User: The target is a Rap1a/Tai family immunity protein from Pseudomonas.

Target sequence: MKLTSVLFAAALVLMSNTALGNGNELIGQCQAAVKALDGSQANASAFGAGFCMGKVTGVMDMISIFSGRFEKDYRVCMPTPGIQYGQGVRIVAKFLADNPTSLHLQDTILIHMALRRAFPCE

Starting minibinder: MKLTKEELKKIAKYYVAFAYAAVRDNEEMAKAYALGASDSFRKMARMAGLDDIDPSELRKYVEELAERMSPEELEELAREVFN

In silico complex, binder last:
């Protein structure tokens, strides 16, 4: 068995216990994601970076695909022609850093709040 | 409304293909990307009033695709999904 497979399996087991899924975990994951987007060789978690990028992608996709199904207060008005997923990651990372009093909230809620604050509907 | 197993499989295929296209040189990051996207998609669907997605079903399909497919198969999947 390859060494990388064993380490990867162990990391997945540890990360599979993400029932908390709140801003305290998300802030570190998104900091790692920003470092990855900047091309940094720093010791940022590859799993954490991917997890943040993925969560932001899933929220942005739901906003784009199902905007008409959201109640008015949950709608996000993305700029035309849209934003790159990496820009979404940077918006979320800054929001978490600027709002430590909200870090106890669920990660998906925080991502949505960050994007809605950045791109409100009039 | 409840998502069907076929719809869950299509969502899993989309996220696996997208994740590997986005971070093709880092398998650990790509897998985490696909898992993160499937998790947040499910939670947002609930916020939008869609039926809950069974987390074990979507995660299971994402893991199966990510573990079994070679780079060549992932490239072909990406072409099928994004064509």
């Amino acid at each position: 068995m390859k060494l990388t497979s064993v380490l990867f399996a162990a990391a997945l087991v540890l990360m599979s216990n993400t029932a908390l899924g709140n801003g305290n975990e998300l802030i570190g994951q998104c900091q790692a994601a920003v470092k990855a987007l900047d091309g940094s060789q720093a010791n940022a978690s590859a799993f954490g970076a991917g997890f943040c990028m993925g969560k932001v992608t899933g929220v942005m996709d739901m906003i784009s695909i199902f905007s008409g199904r959201f109640e008015k207060d949950y709608r996000v008005c993305m700029p035309t022609p849209g934003i790159q997923y990496g820009q979404g990651v940077r918006i979320v990372a800054k929001f978490l850093a600027d709002n430590p009093t909200s870090l106890h909230l669920q990660d998906t809620i925080l991502i949505h709040m960050a994007l809605r604050r950045a791109f409100p509907c009039e | 409304m409840k998502l069907t197993k076929e719809e869950l499989k299509k969502i899993a295929k989309y996220y696996v293909a997208f994740a590997y296209a986005a971070v093709r040189d880092n398998e650990e990051m790509a897998k985490a990307y696909a898992l993160g996207a499937s998790d947040s998609f499910r939670k947002m669907a609930r916020m939008a009033g869609l039926d809950d997605i069974d987390p074990s079903e979507l995660r299971k399909y994402v893991e199966e695709l990510a573990e079994r497919m070679s780079p060549e198969e992932l490239e072909e999947l990406a072409r099928e999904v994004f064509n």

Advisor: Every structure and effect discussed here is a computational prediction, not a measurement.

User: Is the predicted effect of binder mutations F18T+S40W on affinity positive, negative, or null?

Advisor: Strongly negative. In the parent sequence, Phe18 rests against target Tyr85, and Ser40 hydrogen-bonds to the target backbone at Lys55 and Val59. The candidate cannot be placed reliably. Tryptophan may be too bulky so near that backbone, though either mutation could be responsible.

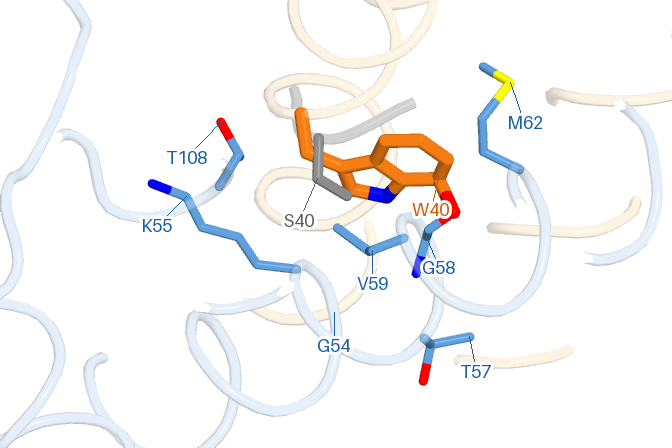
S40W near target Lys55, Gly58 and Val59, with the old side chain gray, the new one orange and target residues blue. Throughout, dashed lines are the polar contacts of just the one model drawn; a bond that most other predictions lack is treated as absent in the text.

User: Give a verdict on S40G+A78V: tighter, looser, or the same predicted binding?

Advisor: Tighter, so this becomes the parent sequence. Binder Gly40 gives up serine's hydrogen bonds and only grazes the surface, but target Lys55 gains a backbone hydrogen bond with binder Gly36 and a salt bridge with binder Asp39. Removing the side chain plausibly lets the binder's second helix settle closer. Its position 78 makes no lasting contact either way, although neither mutation is tested alone.

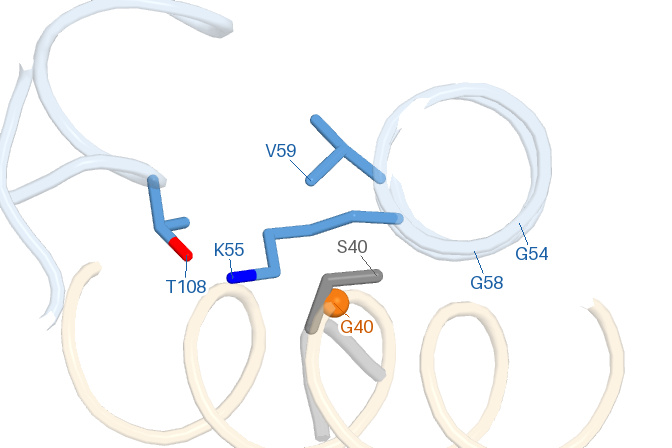
S40G beside target Lys55, Gly58, Val59 and Thr108.

User: Is Y33S+L50E expected to bind less or more avidly than the parent sequence?

Advisor: Far less avidly. Binder Tyr33 covers target Gly50, Met53, Gly54 and Thr57, hydrogen-bonding to the last; serine reaches only Gly50. In the binder's loop, Glu50 trades leucine's packing against target Phe66 and Arg69 for a salt bridge to that arginine, which apparently cannot repay the lost packing.

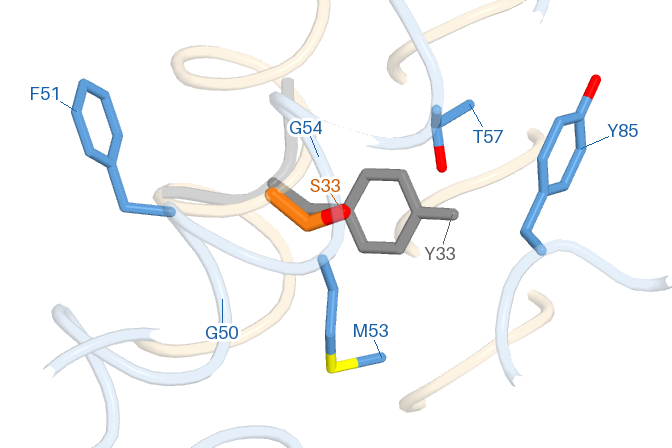
Y33S with target Gly50, Met53, Gly54 and Thr57.

User: True or false: Y33I+F41R is predicted to outperform the parent sequence in binding.

Advisor: False, it would underperform. Binder Ile33 keeps target Gly50 and Gly54 but loses Met53 and Thr57. Binder Arg41 keeps phenylalanine's contacts with target Gly58 and Met62 but loses Phe66, and the binder shifts. Flat rings may cover this glycine-rich surface better.

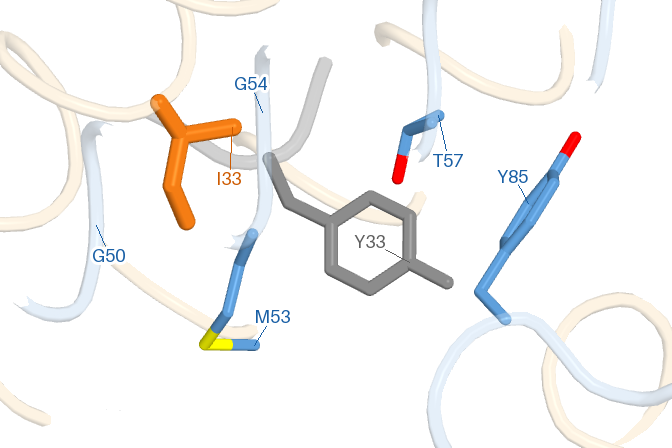
Y33I with target Gly50, Met53, Gly54 and Thr57.

User: Does Y15R+F41M have a positive, negative, or null effect on computed affinity?

Advisor: Negative. Binder Arg15 loses tyrosine's hydrogen bond to target Asp61, while binder Met41 touches target Gly58 and Met62 but no longer Phe66. The binder also moves. Being hydrophobic may not suffice at position 41, though the two effects cannot be separated.

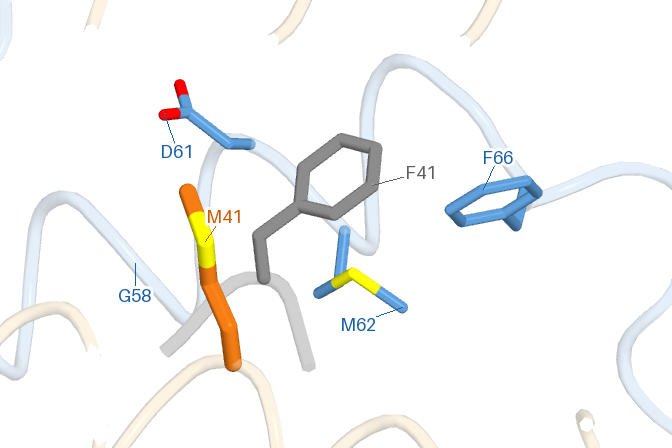
F41M among target Gly58, Asp61, Met62 and Phe66.

User: What is the verdict on L35E+A48L: tighter, looser, or the same modelled binding?

Advisor: Looser. Binder Leu35 lies against target Phe51, whereas glutamate, a likely mismatch for an aromatic patch, only skims it. Binder Leu48 adds target Met62 to alanine's contact with Phe70, but the binder is displaced and loses its hold on target Asp61, Tyr74 and Tyr85.

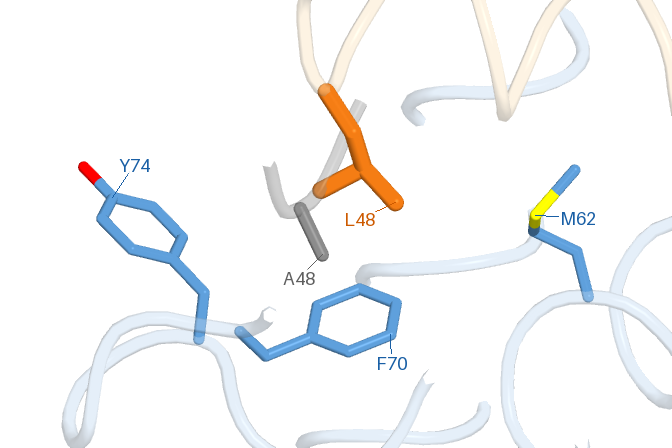
A48L near target Met62, Phe70 and Tyr74.

User: Can you tell me whether A32R+L50I is predicted to bind less or more avidly than the parent sequence?

Advisor: About equally avidly, so the parent sequence stays. Binder Arg32 retains alanine's contacts with target Phe47 and Gly50 but drops Phe51. Binder Ile50 keeps target Phe66 and exchanges Arg69 for Phe70. The binder repositions, and new contacts from its N-terminus to target Phe66 and Arg69 may offset the losses.

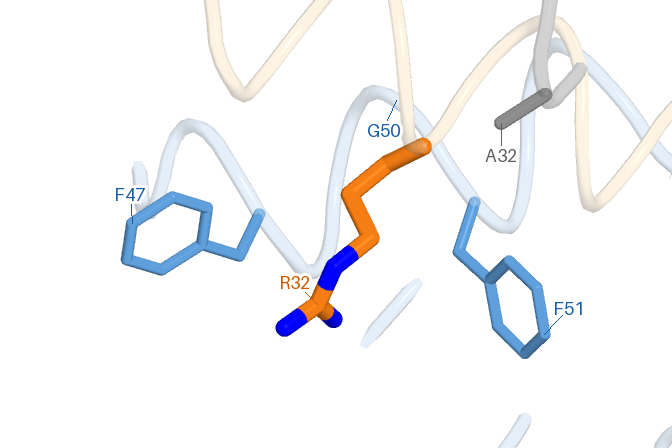
A32R near target Phe47, Gly50 and Phe51, with the old binder overlaid on the new pose.

User: True or false: Y33F+F41R would beat the parent sequence in predicted binding.

Advisor: False, it would fall far short. Binder Phe33 preserves the ring's packing but lacks the hydroxyl that bonds to target Thr57. In a shifted pose, binder Arg41 holds target Met62 and loses Gly58 and Phe66. Both candidates carrying F41R suffer, so the missing hydroxyl cannot take sole blame.

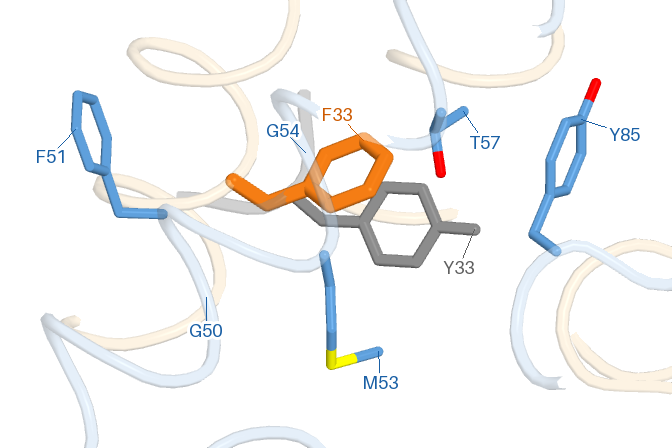
Y33F with target Gly50, Met53, Gly54 and Thr57.

User: Is the expected effect of N26M+M29I on affinity positive, negative, or null?

Advisor: Essentially null, and neither mutation is kept. Binder Asn26 only brushes target Ala46, and methionine there finds no stable partner. Binder Ile29 meets target Ala46 and Met53 just as Met29 does, which may explain the tie despite a change in pose.

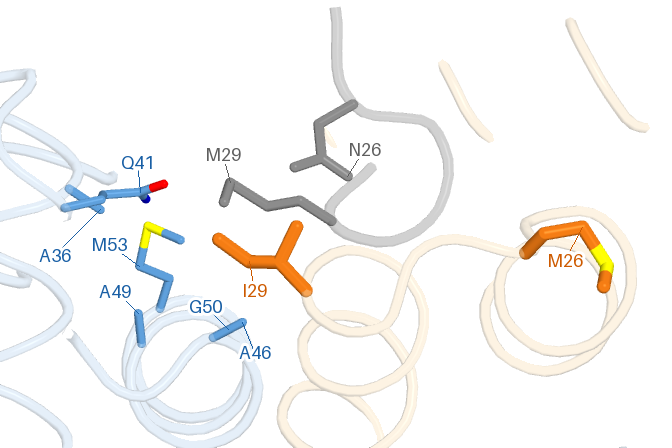
N26M+M29I near target Ala46, Ala49 and Met53.

User: Your verdict on M44L+M47I: tighter, looser, or the same predicted binding?

Advisor: Looser. Binder Leu44 remains among target Val59, Met62, Phe70 and His112, swapping Thr108 for Ile63. Binder Met47 sits against target Tyr74, Ile109 and His112, while isoleucine makes only glancing contact. Methionine's long, flexible side chain probably reaches this patch better than a branched one.

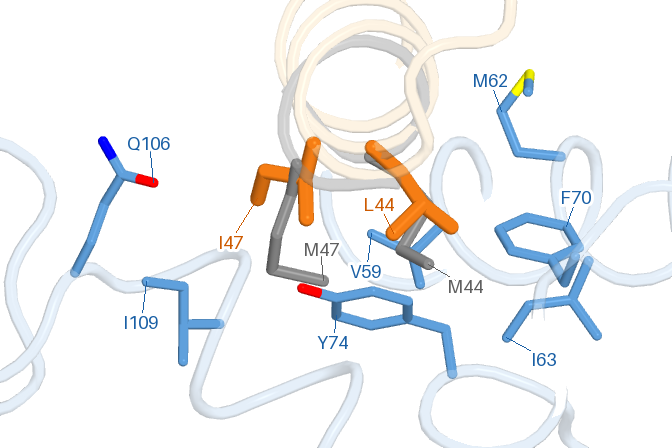
M44L+M47I among target Val59, Met62, Phe70, Tyr74 and Ile109.

User: Would A37L+I53V bind less or more avidly than the parent sequence, as modelled?

Advisor: Much less avidly. Binder Leu37 keeps alanine's packing and backbone hydrogen bond with target Gly54 and adds Thr57, while binder Tyr15 loses target Asp61. Binder position 53 has no consistent contact before or after. Crowding at position 37 is possible, but the contacts do not explain so large a drop.

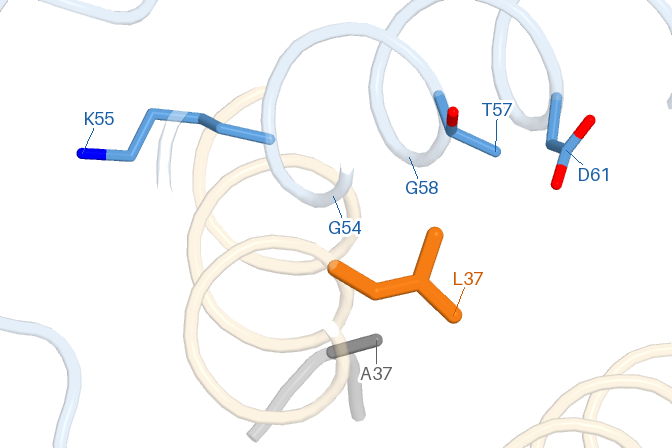
A37L near target Gly54, Thr57 and Asp61, with the old binder overlaid on the new pose.

User: True or false: M29Y+F41W is expected to bind better than the parent sequence.

Advisor: False, it would do worse. Binder Tyr29 leaves target Ala46 and Met53 for Ala49 and Gly50. Binder Trp41 gains target Asp61 and Ile65 but loses Gly58. The larger rings may force the accompanying shift, which costs contacts from binder Tyr15, Phe18 and Tyr33.

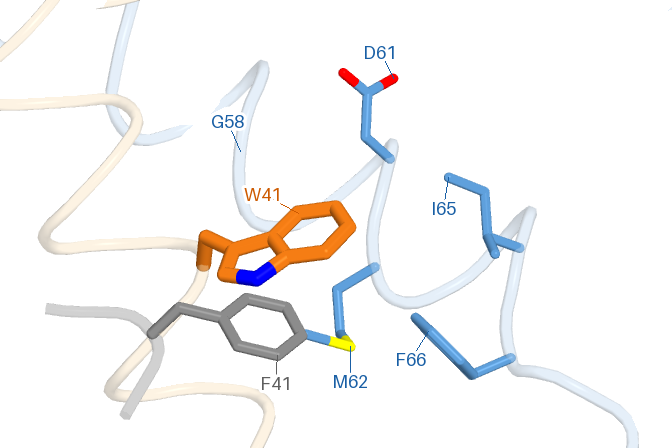
F41W near target Gly58, Met62, Ile65 and Phe66, with the old binder overlaid on the new pose.

User: For M1E+L35I, is the predicted effect on affinity positive, negative, or null?

Advisor: Positive, making this candidate the parent sequence. Binder Glu1 gives up methionine's contact with target Phe66, binder Ile35 keeps leucine's contact with target Phe51, and binder Phe41 now also touches target Asp61. These modest changes reveal neither a clear cause nor which mutation helps.

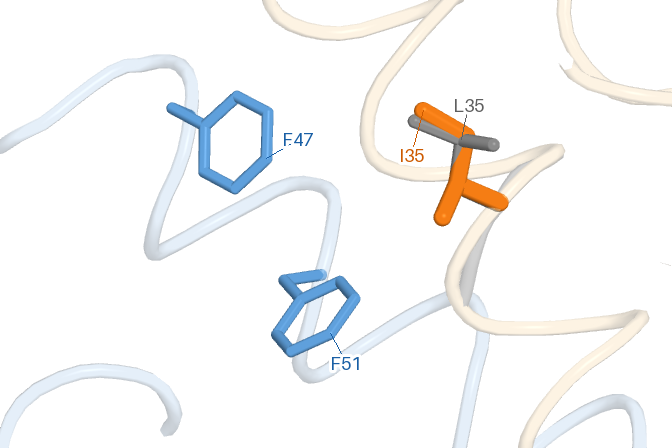
L35I beside target Phe47 and Phe51.

User: Give a verdict on F18Y+L50V: tighter, looser, or the same computed binding?

Advisor: Looser. Binder Tyr18 still meets target Tyr85, and binder Val50 keeps target Phe66 and Arg69 while adding Met62. The cost may lie elsewhere: binder Met47 loses target Tyr74 and His112, and binder Asp52 loses its salt bridge to target Arg69.

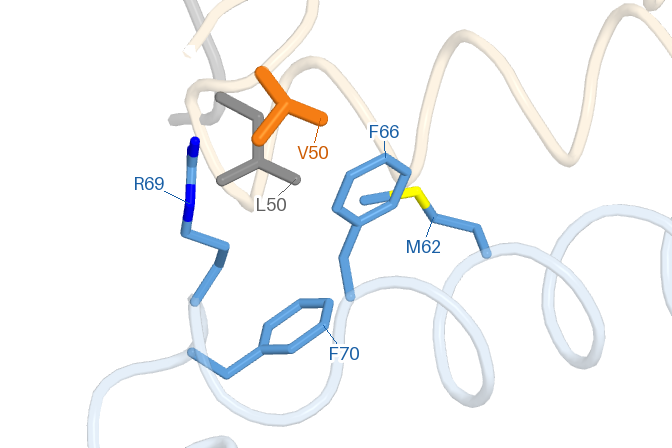
L50V among target Met62, Phe66, Arg69 and Phe70.

User: Is F18L+D52S predicted to bind less or more avidly than the parent sequence?

Advisor: Less avidly. Binder Leu18 maintains contact with target Tyr85, but uncharged binder Ser52 cannot replace aspartate's salt bridge to target Arg69. Binder Phe41 and Met47 also lose some packing. The bridge may anchor the loop, though F18L could contribute to the decline.

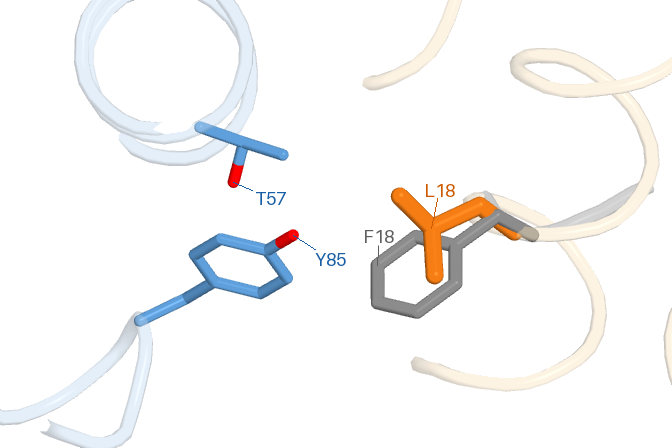
F18L beside target Thr57 and Tyr85.

User: True or false: Y15L+A32L would outperform the parent sequence in modelled binding.

Advisor: False, it would underperform badly. In the parent sequence, Tyr15 hydrogen-bonds to target Asp61, and Ala32 nestles against target Phe47, Gly50 and Phe51. Leucine cannot make that bond, but this candidate has no trustworthy pose, so the cause is uncertain. Size alone at binder position 32 is a weak explanation, since the candidate with arginine there ties.

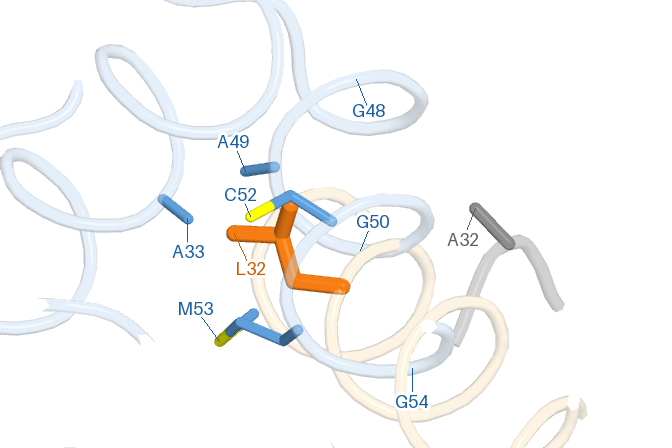
A32L near target Ala49, Gly50 and Met53, with the variant overlaid on the earlier design's pose.

User: Which design is best overall, and what does this target want from a binder?

Advisor: The best carries M1E+L35I+S40G+A78V, with a confidently modelled interface and far better predicted binding than the start.

Final sequence: EKLTKEELKKIAKYYVAFAYAAVRDNEEMAKAYAIGASDGFRKMARMAGLDDIDPSELRKYVEELAERMSPEELEELVREVFN

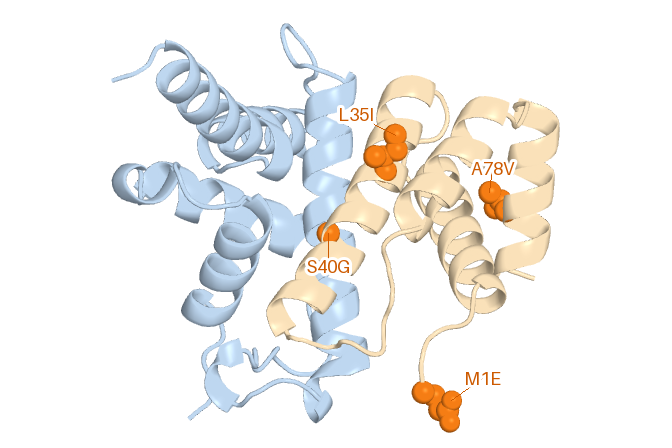
The final complex, with the target pale blue, the binder pale orange and side chains that differ from the start as orange spheres.

The predictions favor a binder helix lying close along target Gly50, Gly54 and Gly58, presenting its own small Gly36, Ala37 and Gly40, flanked by the rings of Tyr33 and Phe41. They also favor nonpolar side chains around that core: binder Ala32 and Ile35 against target Phe51, binder Met44 and Met47 around target His112, and binder Leu50 against target Phe66. At the edges, binder Asp39, Lys43 and Asp52 pair with target Lys55, Asp107 and Arg69, respectively. Binder Tyr15 and Phe18 add contacts, although some candidates lose those and still tie.

Because the mutations come in pairs, lessons about single positions remain inferences. In the binder, the predictions favor avoiding bulk at 37 and 40, replacements for Tyr33 or Phe41, branched residues in place of Met44 and Met47, glutamate at 35 or 50, and loss of the negative charge at 52.